Student: Which surface of the target does this nanobody cover? The target is a Tim44 domain-containing protein from Paraburkholderia.

Target sequence: APSQPLGLDQAELVTSAKTMFMRLQRAWDANEQGDLFELTTPEMFAQLKRDLEGRGSQPSRTEVPQLDAEVLGVESTADETFVSVRFYGQMREDDAPTAQPFQEVWNIVRSAHTGDTWRLAGIQQLDR

Starting nanobody: DVQLVESGGGLVQPGGSLRLSCAASGDTSRILIMGWYRQAPGKQRELVATITNGGSTDYADSVKGRFTISRDNAKNTVYLQMNSLRPEDTAVYYCNALKLKRYHYLEDYWGQGTLVTVSS

Predicted complex (target, then binder):
């Protein structure tokens, strides 16, 4: 995409990315494979499905008392927009007594061919 | 594709300071995050500090207030200033770069490590 005022576009990207993060986390926790399919690229969905099978497909619980996002890069072609986002904050998993700091990087993509919705294409955790 | 070379490790007394450097070379485009990890013998590698391409930093709780990560303007070299060193900081310190590859693939690159020993 051509250059434009960065603050407005970045704020919209951050809001969309945080919404997507929470939707994906809820779908993962509830083992909602239809939602996971809608929120991910085919390659990413295949990976998540394998991970769910290894977990035994039991529900999990994740609370995210604090979630922040930093856009690390935006790349566009005629058909697709790719955004790399660093998520960080506090996360509590399952029966952990307190939230712990976390950070991870997501690659998300939006394509006119798939209805202009954001999909997760890749993820890397950095907190270990 | 990317090569990372650490330097600056060594033997230091408790309370002392060291500055680690990591020079990145090769195709350094699209590096999103650089960081320092450490591994003590028999333990898992753990995150110490990260710095994003936008300049944001993050630190493990055990090093906050004592260590500072920074980079130069070329964004090819990152530093870890380590102050008030303790024996539990003894480890091999590894530089890491997280790079965005085509087709949304994320790939880690690692240096060979530099040993830091904190001992009286």

Tutor: It lies across a face of beta strands, where the target's hydrophobic L72, F82 and V105 sit among charged E70, E75 and R86 and polar Q103, N107 and Q124. All structures and binding changes here are computed predictions, not laboratory measurements. Numbering runs sequentially along each chain, with no antibody scheme.

Student: The first variant has R30K in CDR1 and L106I in CDR3. What do those positions do?

Tutor: R30 forms a salt bridge with target E75, and L106 rests against target V105, N107, G122 and I123. Predicted binding is reduced, so the starting design remains the parent, the best so far. The variant has no reliable placement, which leaves the responsible replacement unclear.

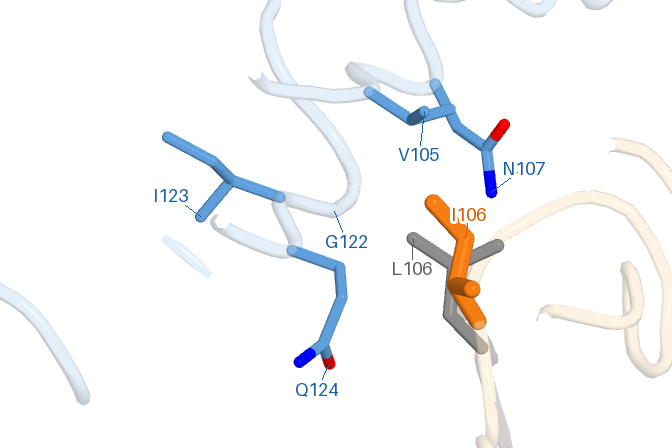
L106I near target V105, N107 and I123, with the old side chain gray, the new one orange and target residues blue. Throughout, dashed lines are the polar contacts of just the one model drawn; the text follows the consensus of the predictions, so the two can differ.

Student: What about L106T with D108N, where CDR3's aspartate only grazes target Q124?

Tutor: Predicted binding is improved, and this becomes the parent. T106 just brushes target N107 and Q124, while N108 still grazes that glutamine. Some packing is lost, so the contacts don't explain the gain.

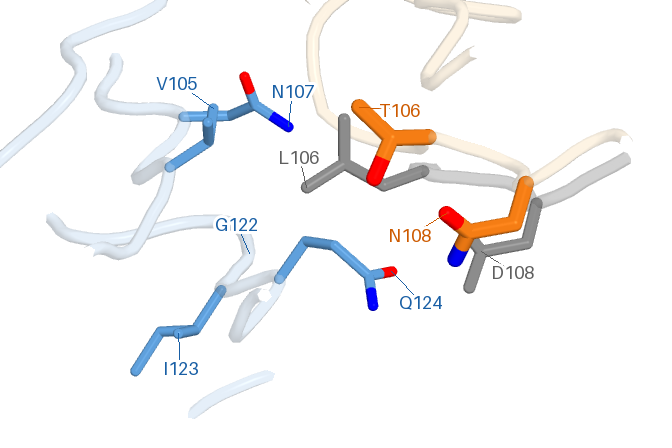
L106T and D108N beside target V105, N107 and Q124.

Student: Next come T52K and L100Q. In CDR2, T52 hydrogen-bonds to target E70 and touches target L72 and R86. In CDR3, L100 skims target E75, S84 and N107.

Tutor: The pair greatly reduces predicted binding, leaving no dependable pose. A long lysine may not fit where threonine does, especially beside positive target R86, though L100Q could contribute.

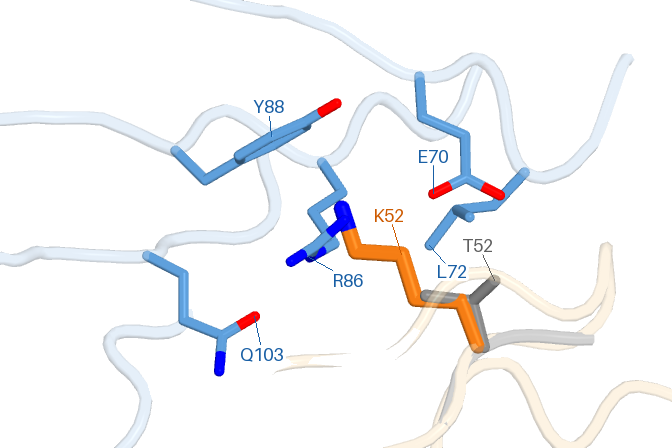
T52K, overlaid on the parent's pose, near target E70, L72 and R86.

Student: And L32F with T106I? CDR1's L32 leans on target L72, and T106 has its light contacts.

Tutor: Predicted binding is sharply reduced, and the docking is uncertain. Phenylalanine may be too bulky against the strands, but its effect can't be separated from the isoleucine's.

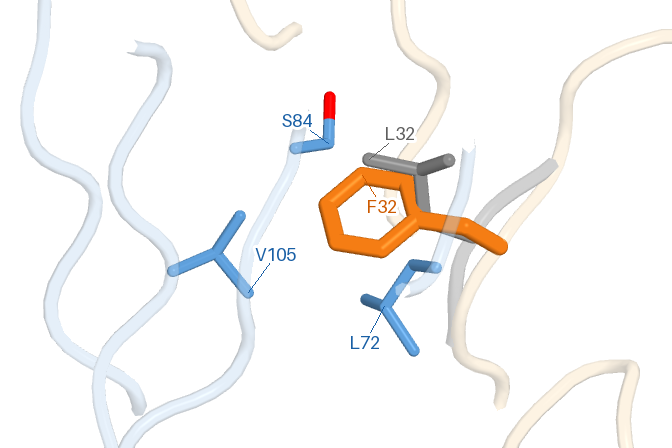
L32F, overlaid on the parent's pose, near target L72, S84 and V105.

Student: How do D58L, L100H and Y103F fare? Besides L100's faint contacts, they involve CDR2's D58, salt-bridged to target R86, and CDR3's Y103, against target T77 and F82.

Tutor: They strongly reduce predicted binding, and no trustworthy complex emerges. Leucine cannot keep the salt bridge, a plausible cost among three simultaneous changes.

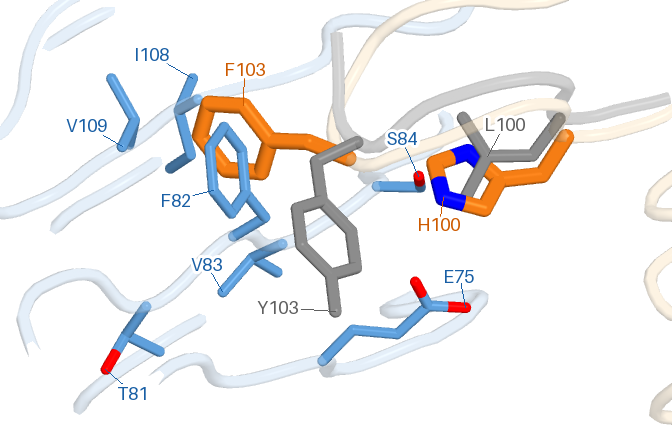
Y103F and L100H, overlaid on the parent's pose, near target E75, F82 and S84.

Student: Take L32V, T50Q and Y103M. L32 meets target L72, CDR2's T50 hydrogen-bonds to target Q103, and Y103 meets target T77 and F82.

Tutor: Predicted binding is much reduced, with no clear pose. Valine shortens a hydrophobic contact, glutamine lengthens a hydrogen-bonding side chain and methionine removes a ring. Any of these might matter.

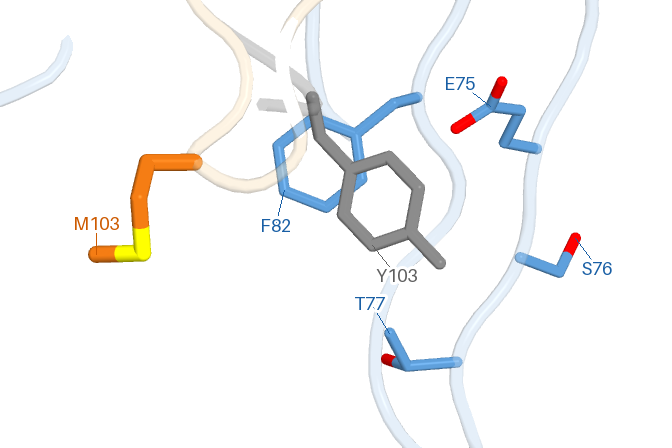
Y103M, overlaid on the parent's pose, near target T77 and F82.

Student: What happens with L100I, Y105G and T106G? All three old CDR3 residues lightly touch target N107.

Tutor: Predicted binding is essentially unchanged, so the parent stays. The nanobody shifts: I100 settles against target V105 and Q124, and G106's backbone hydrogen-bonds to that glutamine. Other hydrogen bonds appear, but T50 loses target Q103 and L98 loses target V105. Gains and losses may cancel.

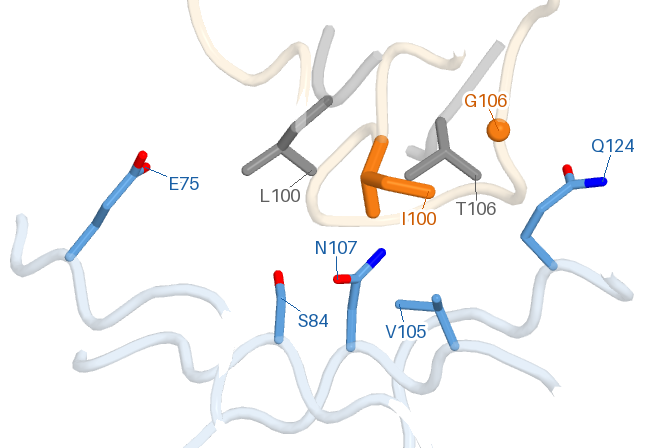
L100I and T106G near target V105, N107 and Q124.

Student: Then S56R, Y103D and T106H? CDR2's S56 hydrogen-bonds to target E70, Y103 lies against target T77 and F82, and T106 brushes target N107 and Q124.

Tutor: Predicted binding is greatly improved, and all three carry forward. R56 forms a salt bridge with target E70 and touches target Y88, although positive target R86 is close. D103 makes no lasting contact. H106 hydrogen-bonds to target S84 and lies against target V105, W106 and N107. The salt bridge is an appealing explanation, but this variant doesn't isolate it.

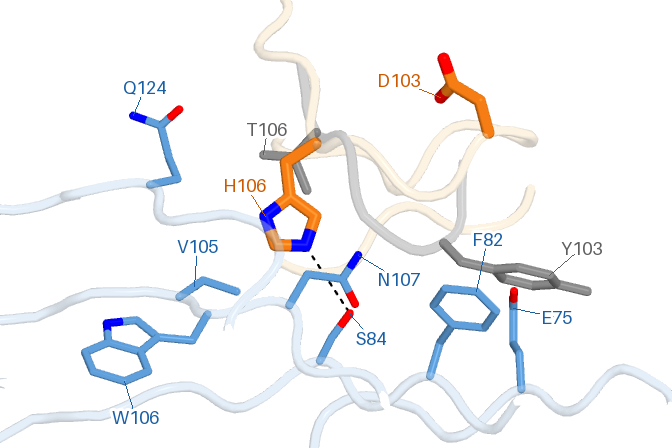
T106H and Y103D with target F82, S84, V105 and N107.

Student: What of I33R and D58E? CDR1's I33 sits against target L72 and L126, and D58 pairs with target R86.

Tutor: There is a large reduction in predicted binding, and the placement is unreliable. Arginine probably suits those leucines poorly, while glutamate keeps the charge but may overreach.

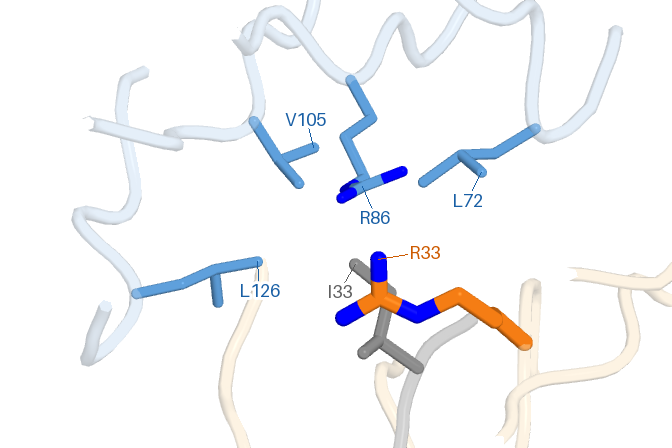
I33R among target L72, R86, V105 and L126.

Student: And R30N with R56Y, replacing the arginines paired with target E75 and E70?

Tutor: Predicted binding is greatly reduced. N30 hardly reaches target E75, and Y56 touches target E70 without complementing its charge. Losing both salt bridges is the likely cause, though their shares are unknown.

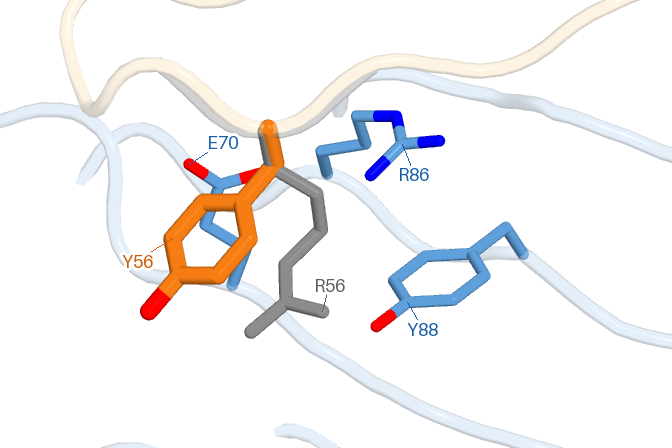
R56Y beside target E70, R86 and Y88.

Student: What does L98D do alone? That CDR3 leucine nestles against target V105 and Q124.

Tutor: It severely reduces predicted binding, leaving no credible pose. Here one replacement is responsible, probably because it removes hydrophobic packing and puts a charge where shedding water is costly.

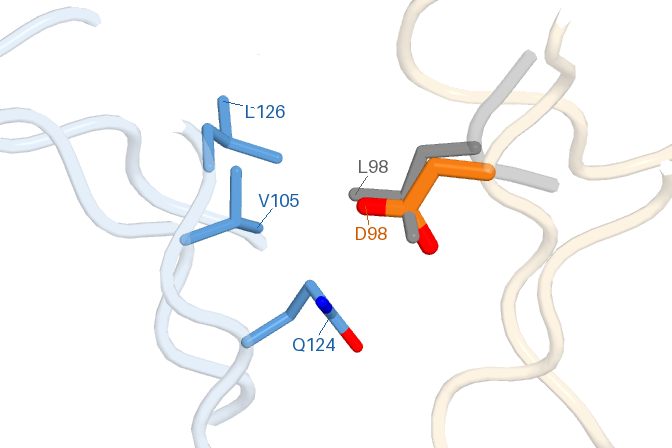
L98D near target V105, Q124 and L126.

Student: How about H104F? CDR3's H104 contacts target F82, and its backbone hydrogen-bonds to target N107.

Tutor: Predicted binding is reduced. F104 keeps both interactions and others appear elsewhere, so the contacts don't account for it. Histidine's polarity may be useful near target E75.

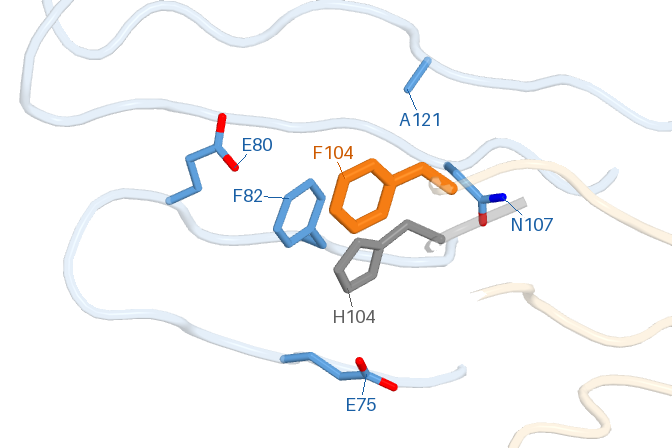
H104F near target E75, F82 and N107.

Student: Suppose that histidine changes through H104T, together with N53G. CDR2's N53 hydrogen-bonds to the backbone of target L72.

Tutor: Predicted binding is then heavily reduced. G53 has no stable contact, and T104 merely grazes target N107. The binder's I33 and T52 lose packing too, suggesting that the loosening spreads beyond the replaced positions.

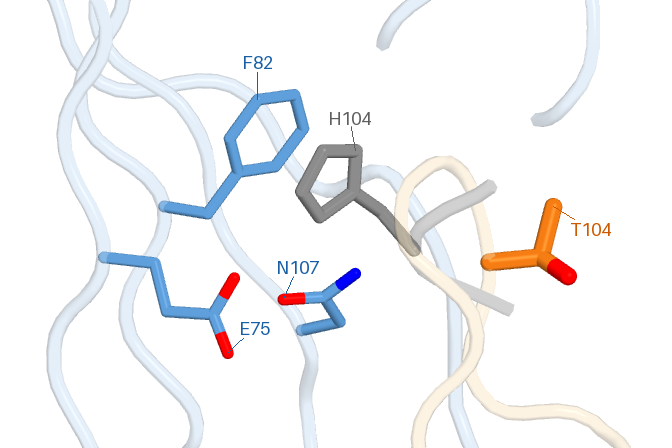
H104T near target E75, F82 and N107.

Student: What about R30W, T50E and L98H? The old residues engage target E75, target Q103, and target V105 and Q124, respectively.

Tutor: Together they greatly reduce predicted binding, and the complex is poorly defined. Losing a salt bridge, altering a hydrogen-bond partner and making a hydrophobic contact polar could each contribute.

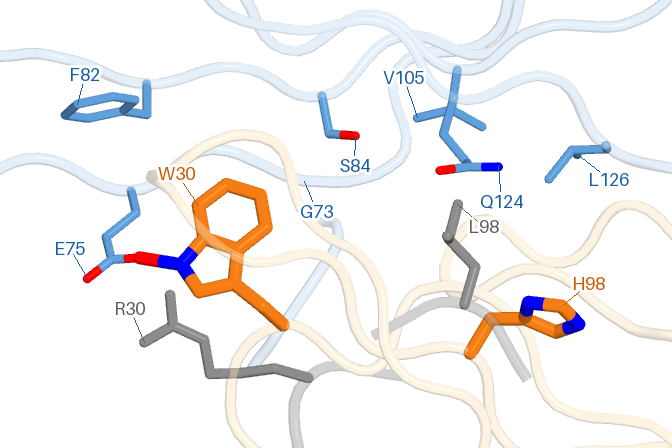
R30W and L98H with target E75, V105 and Q124.

Student: And H106A? The histidine bonds to target S84 and covers target V105, W106 and N107.

Tutor: Predicted binding is about unchanged, and the parent is kept. A106 makes a backbone hydrogen bond to target Q124, while the binder's H104 loses its own to target N107. The ring at 106 seems to offer little net benefit despite its contacts.

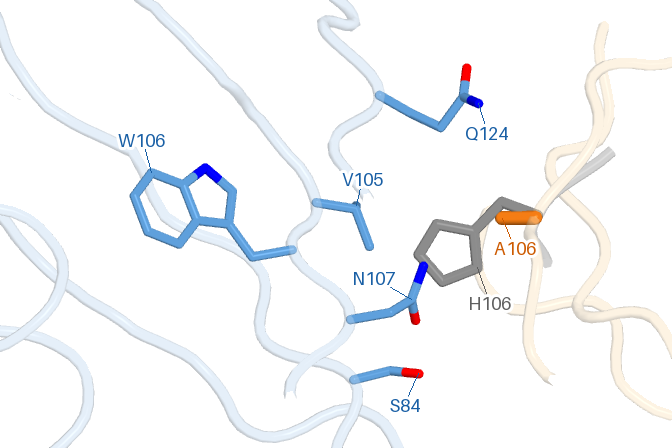
H106A near target S84, N107 and Q124.

Student: What if the same histidine returns to threonine, H106T?

Tutor: That improves predicted binding and gives a new parent. T106 only brushes target N107 and Q124, and H104 again loses its backbone bond. R56 is no longer close to target R86, but that also happens with alanine, so the contacts don't explain threonine's advantage. The reversal does suggest that the earlier large gain comes from S56R, Y103D or both.

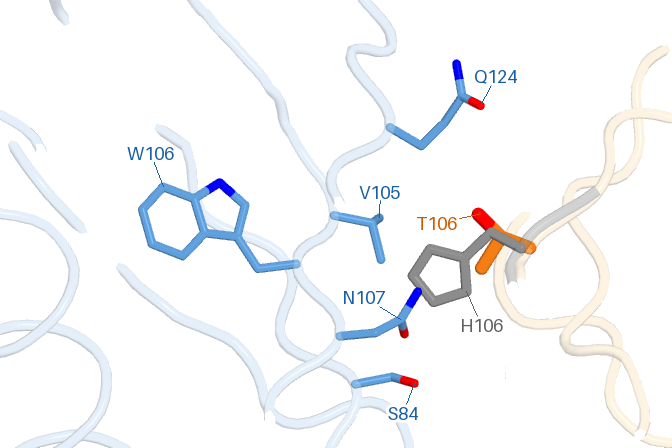
H106T near target S84, N107 and Q124.

Student: How do L32V, L98P and L100R compare? L32 touches target L72, L98 meets target V105 and Q124, and L100 skims target E75, S84 and N107.

Tutor: Predicted binding is greatly reduced, without a convincing pose. Proline may distort the base of CDR3, and replacing three leucines probably sacrifices packing, but no single cause is established.

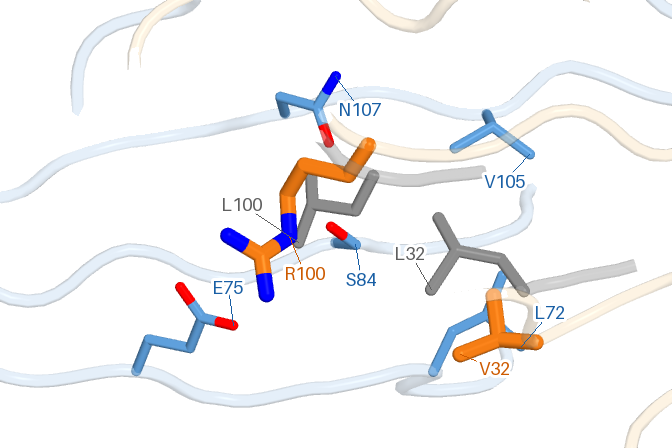
L100R and L32V, overlaid on the parent's pose, near target L72, E75 and S84.

Student: Which design is best overall?

Tutor: The one carrying S56R, Y103D, L106T and D108N. Its predicted binding is greatly improved over the start, and its interface is modelled with confidence.

Final sequence: DVQLVESGGGLVQPGGSLRLSCAASGDTSRILIMGWYRQAPGKQRELVATITNGGRTDYADSVKGRFTISRDNAKNTVYLQMNSLRPEDTAVYYCNALKLKRDHYTENYWGQGTLVTVSS

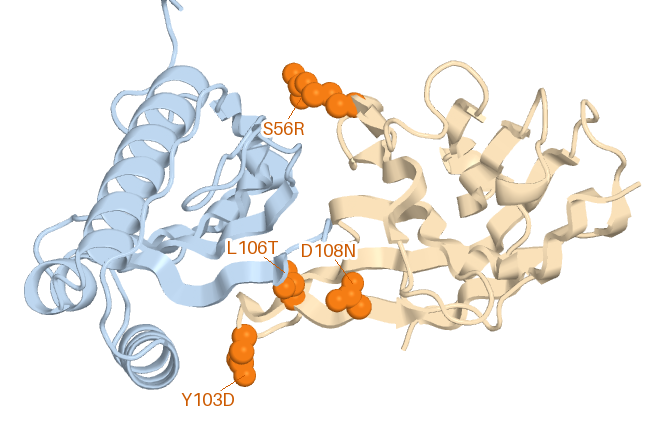
The final complex, with the target pale blue, the binder pale orange and side chains that differ from the start as orange spheres.

Student: So what does this target want from a binder?

Tutor: The predictions favor aliphatic packing surrounded by matched charges. The binder's L32 and I33 cover target L72, and L98 covers target V105 and Q124. Arginines at binder positions 30 and 56 pair with target E75 and E70, and aspartate at 58 pairs with target R86.

Compact polar side chains add hydrogen bonds: T50 to target Q103, T52 to target E70, N53 to the backbone of target L72, and N108 to target Q124. H104, preferred over phenylalanine, touches target F82 and bonds to target E75. Framework Y37 and L47 meet the target loop at L126 and D127. At binder position 106, threonine is favored over histidine despite touching less.

The predictions argue against a negative charge at 98 and, less directly because those replacements come in groups, against removing the salt bridges or putting bulky or charged residues beside target L72. Extra contacts alone are no assurance of improved predicted binding.